# Fitting a nanobody to a HEPN domain protein

The target is a bacterial HEPN domain-containing protein, and the sequence here may be just one domain of it. The nanobody's site lies mostly on helices and includes one loop residue.

Target sequence: MTSAYDRWSEQAHYDLKTAQAMMESGRYLYVLFCCQQSVEKMLKALIAQRTQEFPPRLHNLIRLADAAGIKLEEDMADFLRELSAYYIQTRYPEEIADLSSQVKDRAAQEILTKTEGVILWLSSMK

Starting nanobody: QVQLQESGGGLVQAGDSLRLSCTTSGSIFSSNAMGWFRQAPGEEREFGASISRGGSTLYADSVKGRFTISRDNAKNTVYLQMNSLKAEDTAVYYCAAAGLFFVILPSTADYWGQGTQVTVSS

Structures and mutation effects alike are inferred from computer predictions, with nothing measured. Residues are numbered sequentially along each chain, without an antibody scheme. Each mutant is built on the working design, the best nanobody up to that point.

## CDR2 and the start of CDR3

What happens when R53I in CDR2 is paired with L100M in CDR3? The mutant is expected to be a much weaker binder. Originally, binder Arg53 forms a salt bridge with target Asp75, and binder Leu100 rests against target Thr113. Isoleucine cannot keep that bridge, but the mutant has no reliable placement on the target, and either mutation could be responsible.

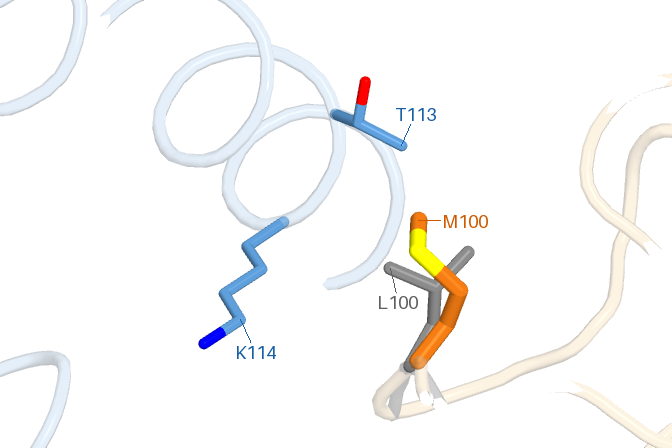
L100M, overlaid on the earlier design's pose, with the old side chain gray, the new one orange, and target Thr113 and Lys114 blue. In every panel, a dashed line is a polar contact in that particular model; only those that persist from model to model count as bonds in the text.

How does R53K fare alongside G99R in CDR3? The predicted effect is positive, and both mutations enter the working design. Lysine preserves the positive charge and the bridge to target Asp75, while neither glycine nor arginine at binder position 99 makes a lasting target contact. These contacts do not explain the gain.

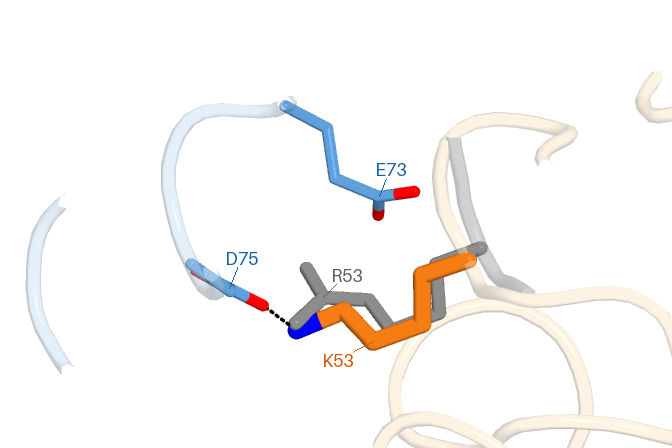
R53K beside target Glu73 and Asp75.

What does S56R do in CDR2? It is predicted to diminish binding sharply. Binder Ser56 hydrogen-bonds to target Glu73 and lies against target Trp121, whereas the arginine mutant cannot be placed with confidence. A small hydroxyl side chain may fit here more easily than a long, charged one.

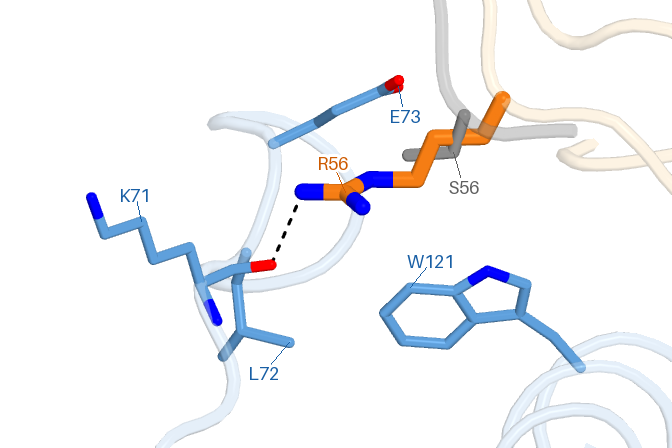
S56R among target Lys71, Leu72, Glu73 and Trp121.

What follows from L100Y? This mutant is expected to be a stronger binder and becomes the working design. Tyrosine keeps leucine's contact with target Thr113 and adds both packing and a hydrogen bond to target Glu110. Binder Arg99 now forms a salt bridge with that glutamate too. A ring tipped with a hydroxyl seems well suited to this polar patch.

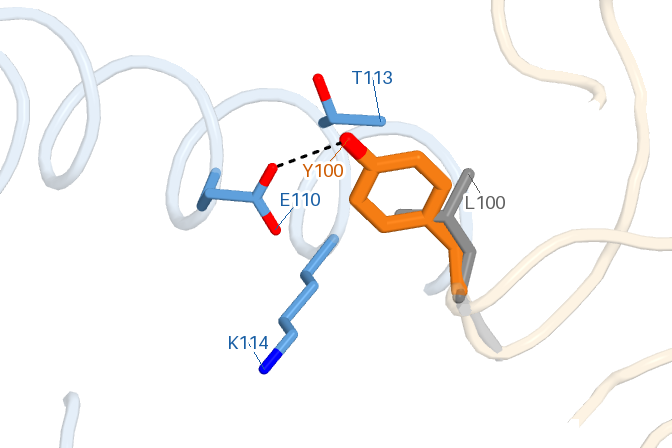
L100Y with target Glu110, Thr113 and Lys114.

How do G54S in CDR2 and F101M in CDR3 act together? Their predicted effect is strongly negative. Binder Gly54 only grazes target Glu73, but binder Phe101 nestles among target Asp75, Met76, Phe79, Lys114 and Val118. Trading its rigid ring for flexible methionine may be costly, though the mutant yields no dependable complex and the two effects cannot be separated.

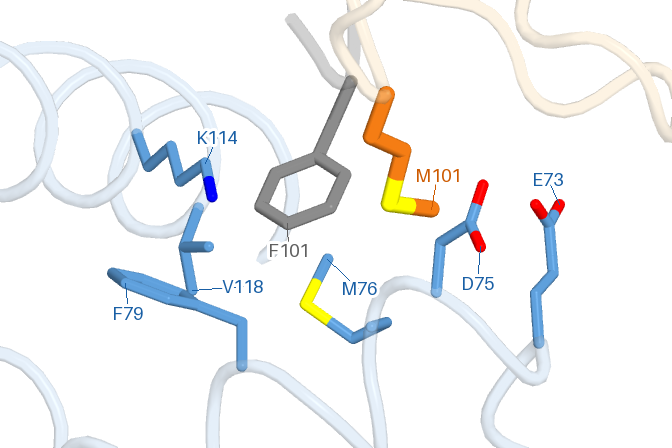
F101M amid target Glu73, Asp75, Met76, Phe79, Lys114 and Val118.

## Along the target helix and the neighboring loop

What if Y100D puts an acid in CDR3? A far weaker binder is expected. Tyrosine's bond and packing with target Glu110 disappear, as does the bridge from binder Arg99, and aspartate merely brushes target Thr113 and Lys114. Its short, negative side chain probably both lacks reach and repels the glutamate.

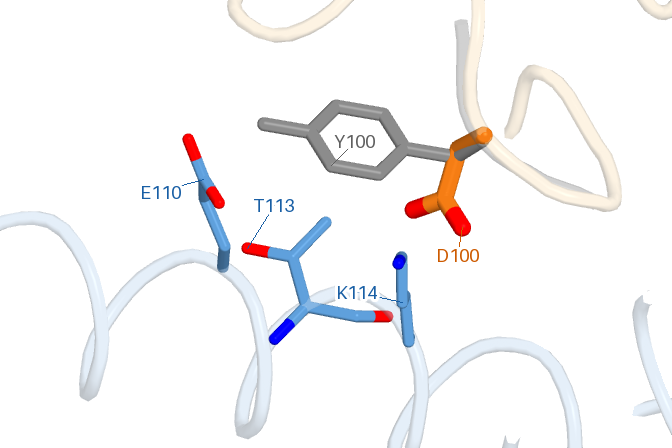
Y100D near target Glu110, Thr113 and Lys114.

What comes of combining S52V in CDR2 with Y100H? The pair is predicted to diminish binding greatly. In the working design, binder Ser52 hydrogen-bonds to target Glu73, and binder Tyr100 to target Glu110. Both hydroxyls are removed, which may account for the result, but there is no trustworthy pose to inspect.

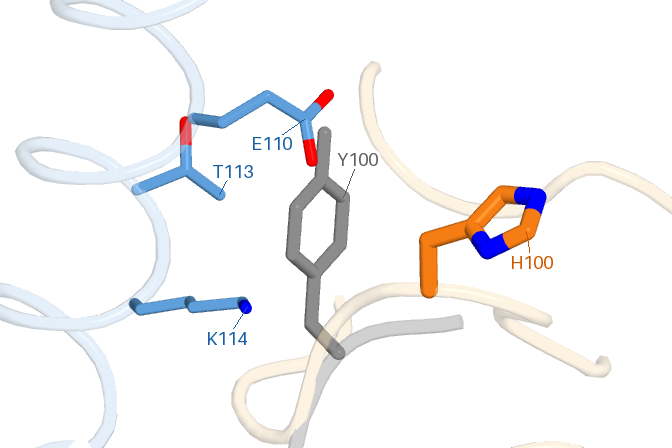
Y100H, overlaid on the earlier design's pose, with target Glu110, Thr113 and Lys114.

How does CDR3 respond to I104R? The predicted effect is about neutral, so the working design keeps isoleucine. Arginine leans on target Leu120 as isoleucine does, perhaps through its hydrocarbon stem. Binder Phe102 also gains a contact with target Gly117, without evident net benefit.

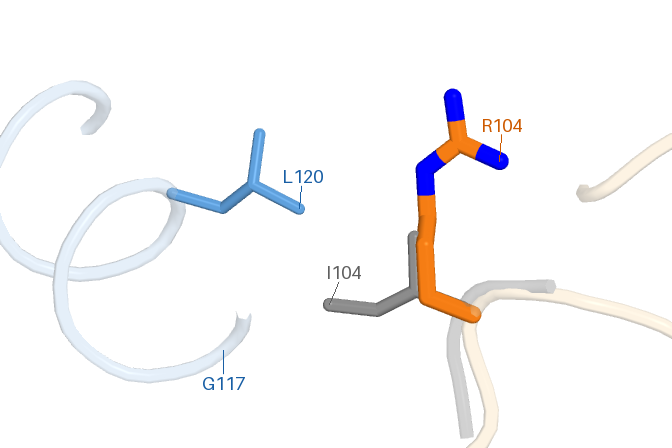
I104R beside target Gly117 and Leu120.

What about G55N in CDR2 together with Y100Q? The mutant is expected to be a weaker binder. Binder position 55 scarcely reaches target Glu73 before or after. Glutamine retains tyrosine's packing with target Thr113, but the contacts with target Glu110 are lost, including the bridge from binder Arg99. That loss is a plausible cause, although neither mutation is tested alone.

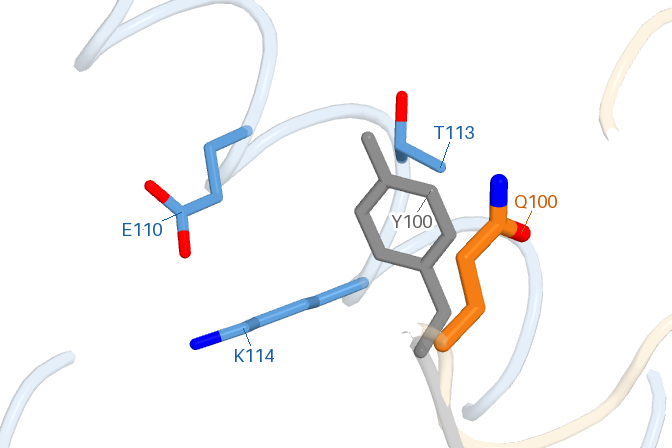
Y100Q with target Glu110, Thr113 and Lys114.

What does R99Y do in CDR3? Its predicted effect is negative. Arginine's salt bridge to target Glu110 goes, and the new tyrosine finds no stable partner on the target. Binder Tyr100 also loses its hold on that glutamate, suggesting that the two neighbors support each other.

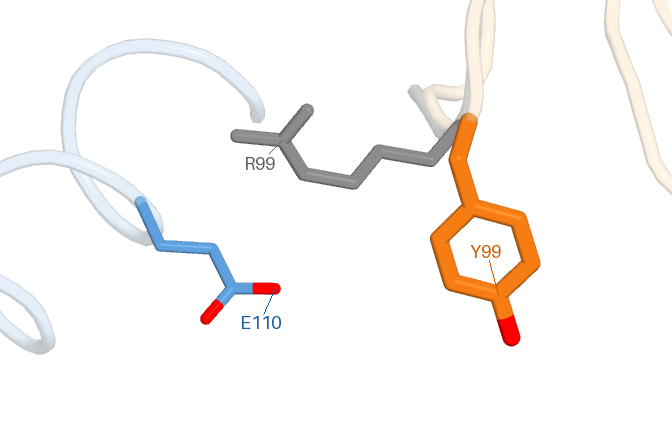
R99Y and target Glu110.

How does S52L fare in CDR2? It is predicted to diminish binding severely. Leucine presses against target Glu73 but cannot replace serine's hydrogen bond, and new backbone bonds from binder Gly55 and Ser56 to that residue do not compensate. A bulky, nonpolar group is probably a poor neighbor for this carboxylate.

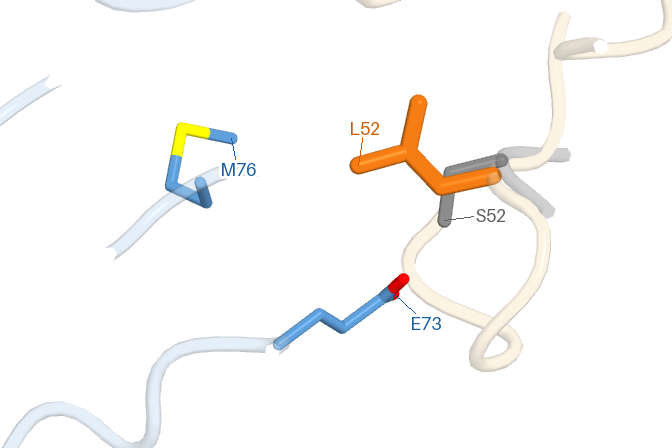
S52L beside target Glu73 and Met76.

What happens with Y100S? A weaker binder is expected. Serine has a hydroxyl, yet it misses target Glu110 and only skims target Thr113 and Lys114, while binder Arg99 loses its bridge. Tyrosine's reach and ring therefore seem important. The setback is smaller than with aspartate, consistent with an extra cost for negative charge.

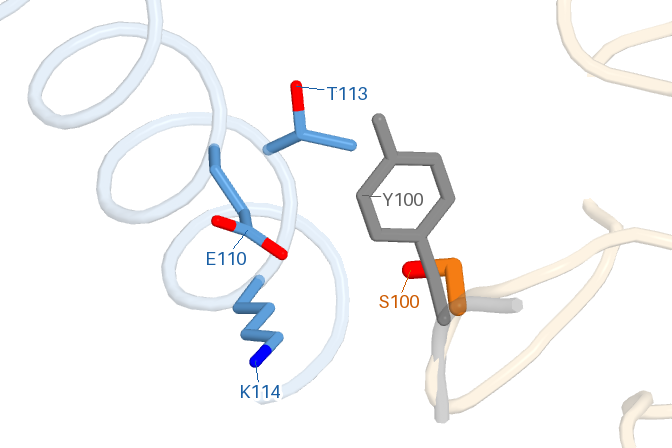
Y100S near target Glu110, Thr113 and Lys114.

What does L105R bring, further along CDR3? It is predicted to boost binding and joins the working design. Leucine has no persistent target contact, whereas arginine forms a salt bridge with target Glu116. The long, positive side chain appears to recruit another acid from a previously unused position.

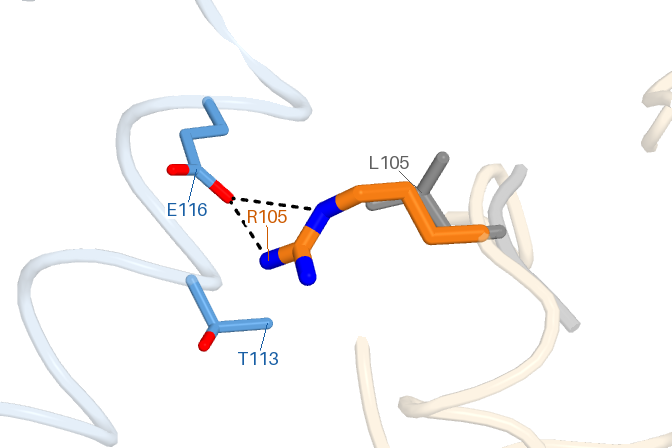
L105R with target Thr113 and Glu116.

## Around target Met76 and Trp121

How do F101L and T108S, both in CDR3, work together? The predicted effect is negative. Leucine keeps most of phenylalanine's partners but no longer reaches target Val118. At binder position 108, serine only grazes target Thr113, where threonine sits against it. Binder Tyr100 also loses its hydrogen bond to target Glu110. Smaller side chains may loosen the fit, though the share of each is unknown.

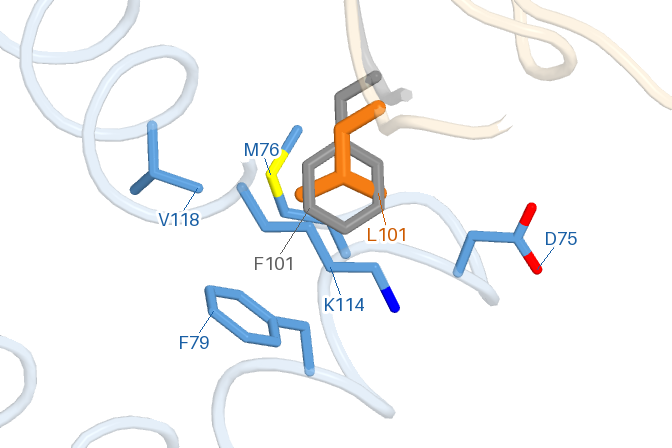
F101L amid target Asp75, Met76, Phe79, Lys114 and Val118.

What does S56R do now that the working design carries L100Y and L105R? It is again predicted to diminish binding, though less steeply. Arginine keeps the contact with target Trp121, replaces serine's hydrogen bonds to target Glu73 with packing and a salt bridge, and bonds to the backbone of target Lys71. Meanwhile, binder Gly54 loses its backbone bond to target Glu73. The compact network around serine seems to be worth more than these new contacts.

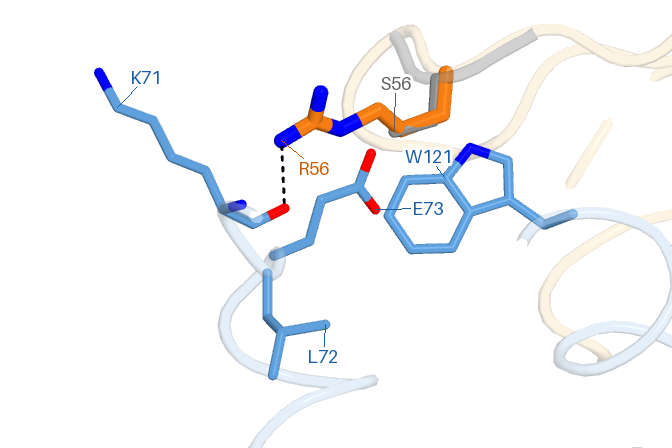
S56R with target Lys71, Leu72, Glu73 and Trp121.

What results from K53Y with F101Q? The mutant is expected to be a much weaker binder. Tyrosine lacks the charge that pairs with target Asp75, and polar glutamine replaces the ring lying against target Met76, Phe79 and Val118. Either could hurt, and the modelled arrangement is too uncertain to say more.

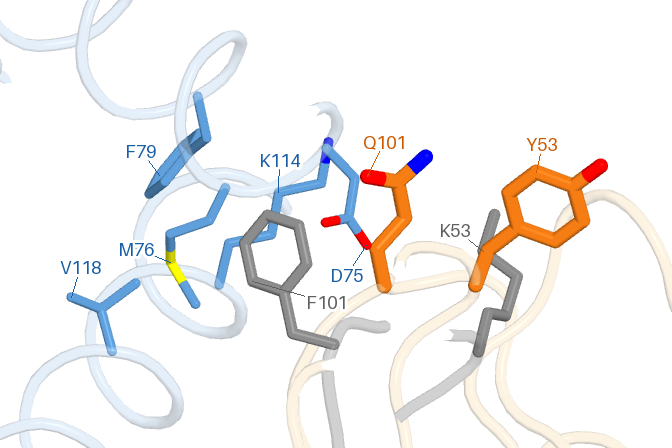
F101Q and K53Y with target Asp75, Met76, Phe79, Lys114 and Val118.

## The whole interface

The best design carries R53K, G99R, L100Y and L105R. It is expected to be a much stronger binder than the starting nanobody, and its interface is predicted with confidence.

Final nanobody: QVQLQESGGGLVQAGDSLRLSCTTSGSIFSSNAMGWFRQAPGEEREFGASISKGGSTLYADSVKGRFTISRDNAKNTVYLQMNSLKAEDTAVYYCAAARYFFVIRPSTADYWGQGTQVTVSS

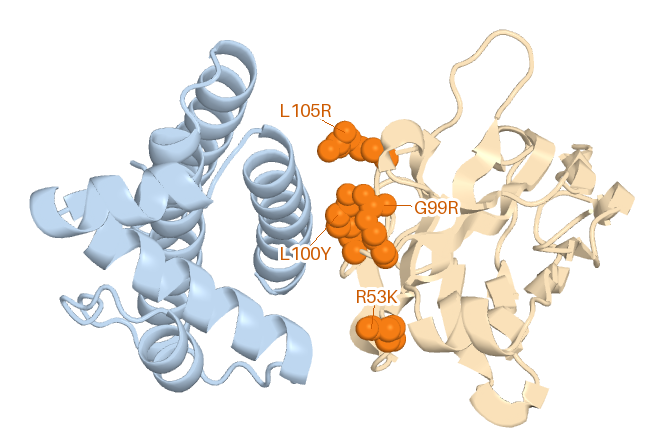
The final complex, with the target pale blue, the binder pale orange, and side chains that differ from the start as orange spheres.

The predictions favor a nonpolar core bordered by partners for the target's acids. In the core, binder Phe101 covers target Met76, Phe79 and Val118, while binder Phe102, Leu58 and Ile104 between them meet target Met76, Leu120 and Trp121. Binder position 104 also accepts arginine. Every mutant replacing binder Phe101 fares worse, although each carries a second mutation.

At the border, they favor positive side chains at binder positions 53, 99 and 105, facing target Asp75, Glu110 and Glu116 respectively. They also favor binder Tyr100 against target Glu110 and Thr113, and the small hydroxyl side chains of binder Ser52 and Ser56 beside target Glu73. On the binder, they argue against bulky nonpolar residues at 52, arginine at 56, tyrosine at 99, and short or especially acidic residues at 100.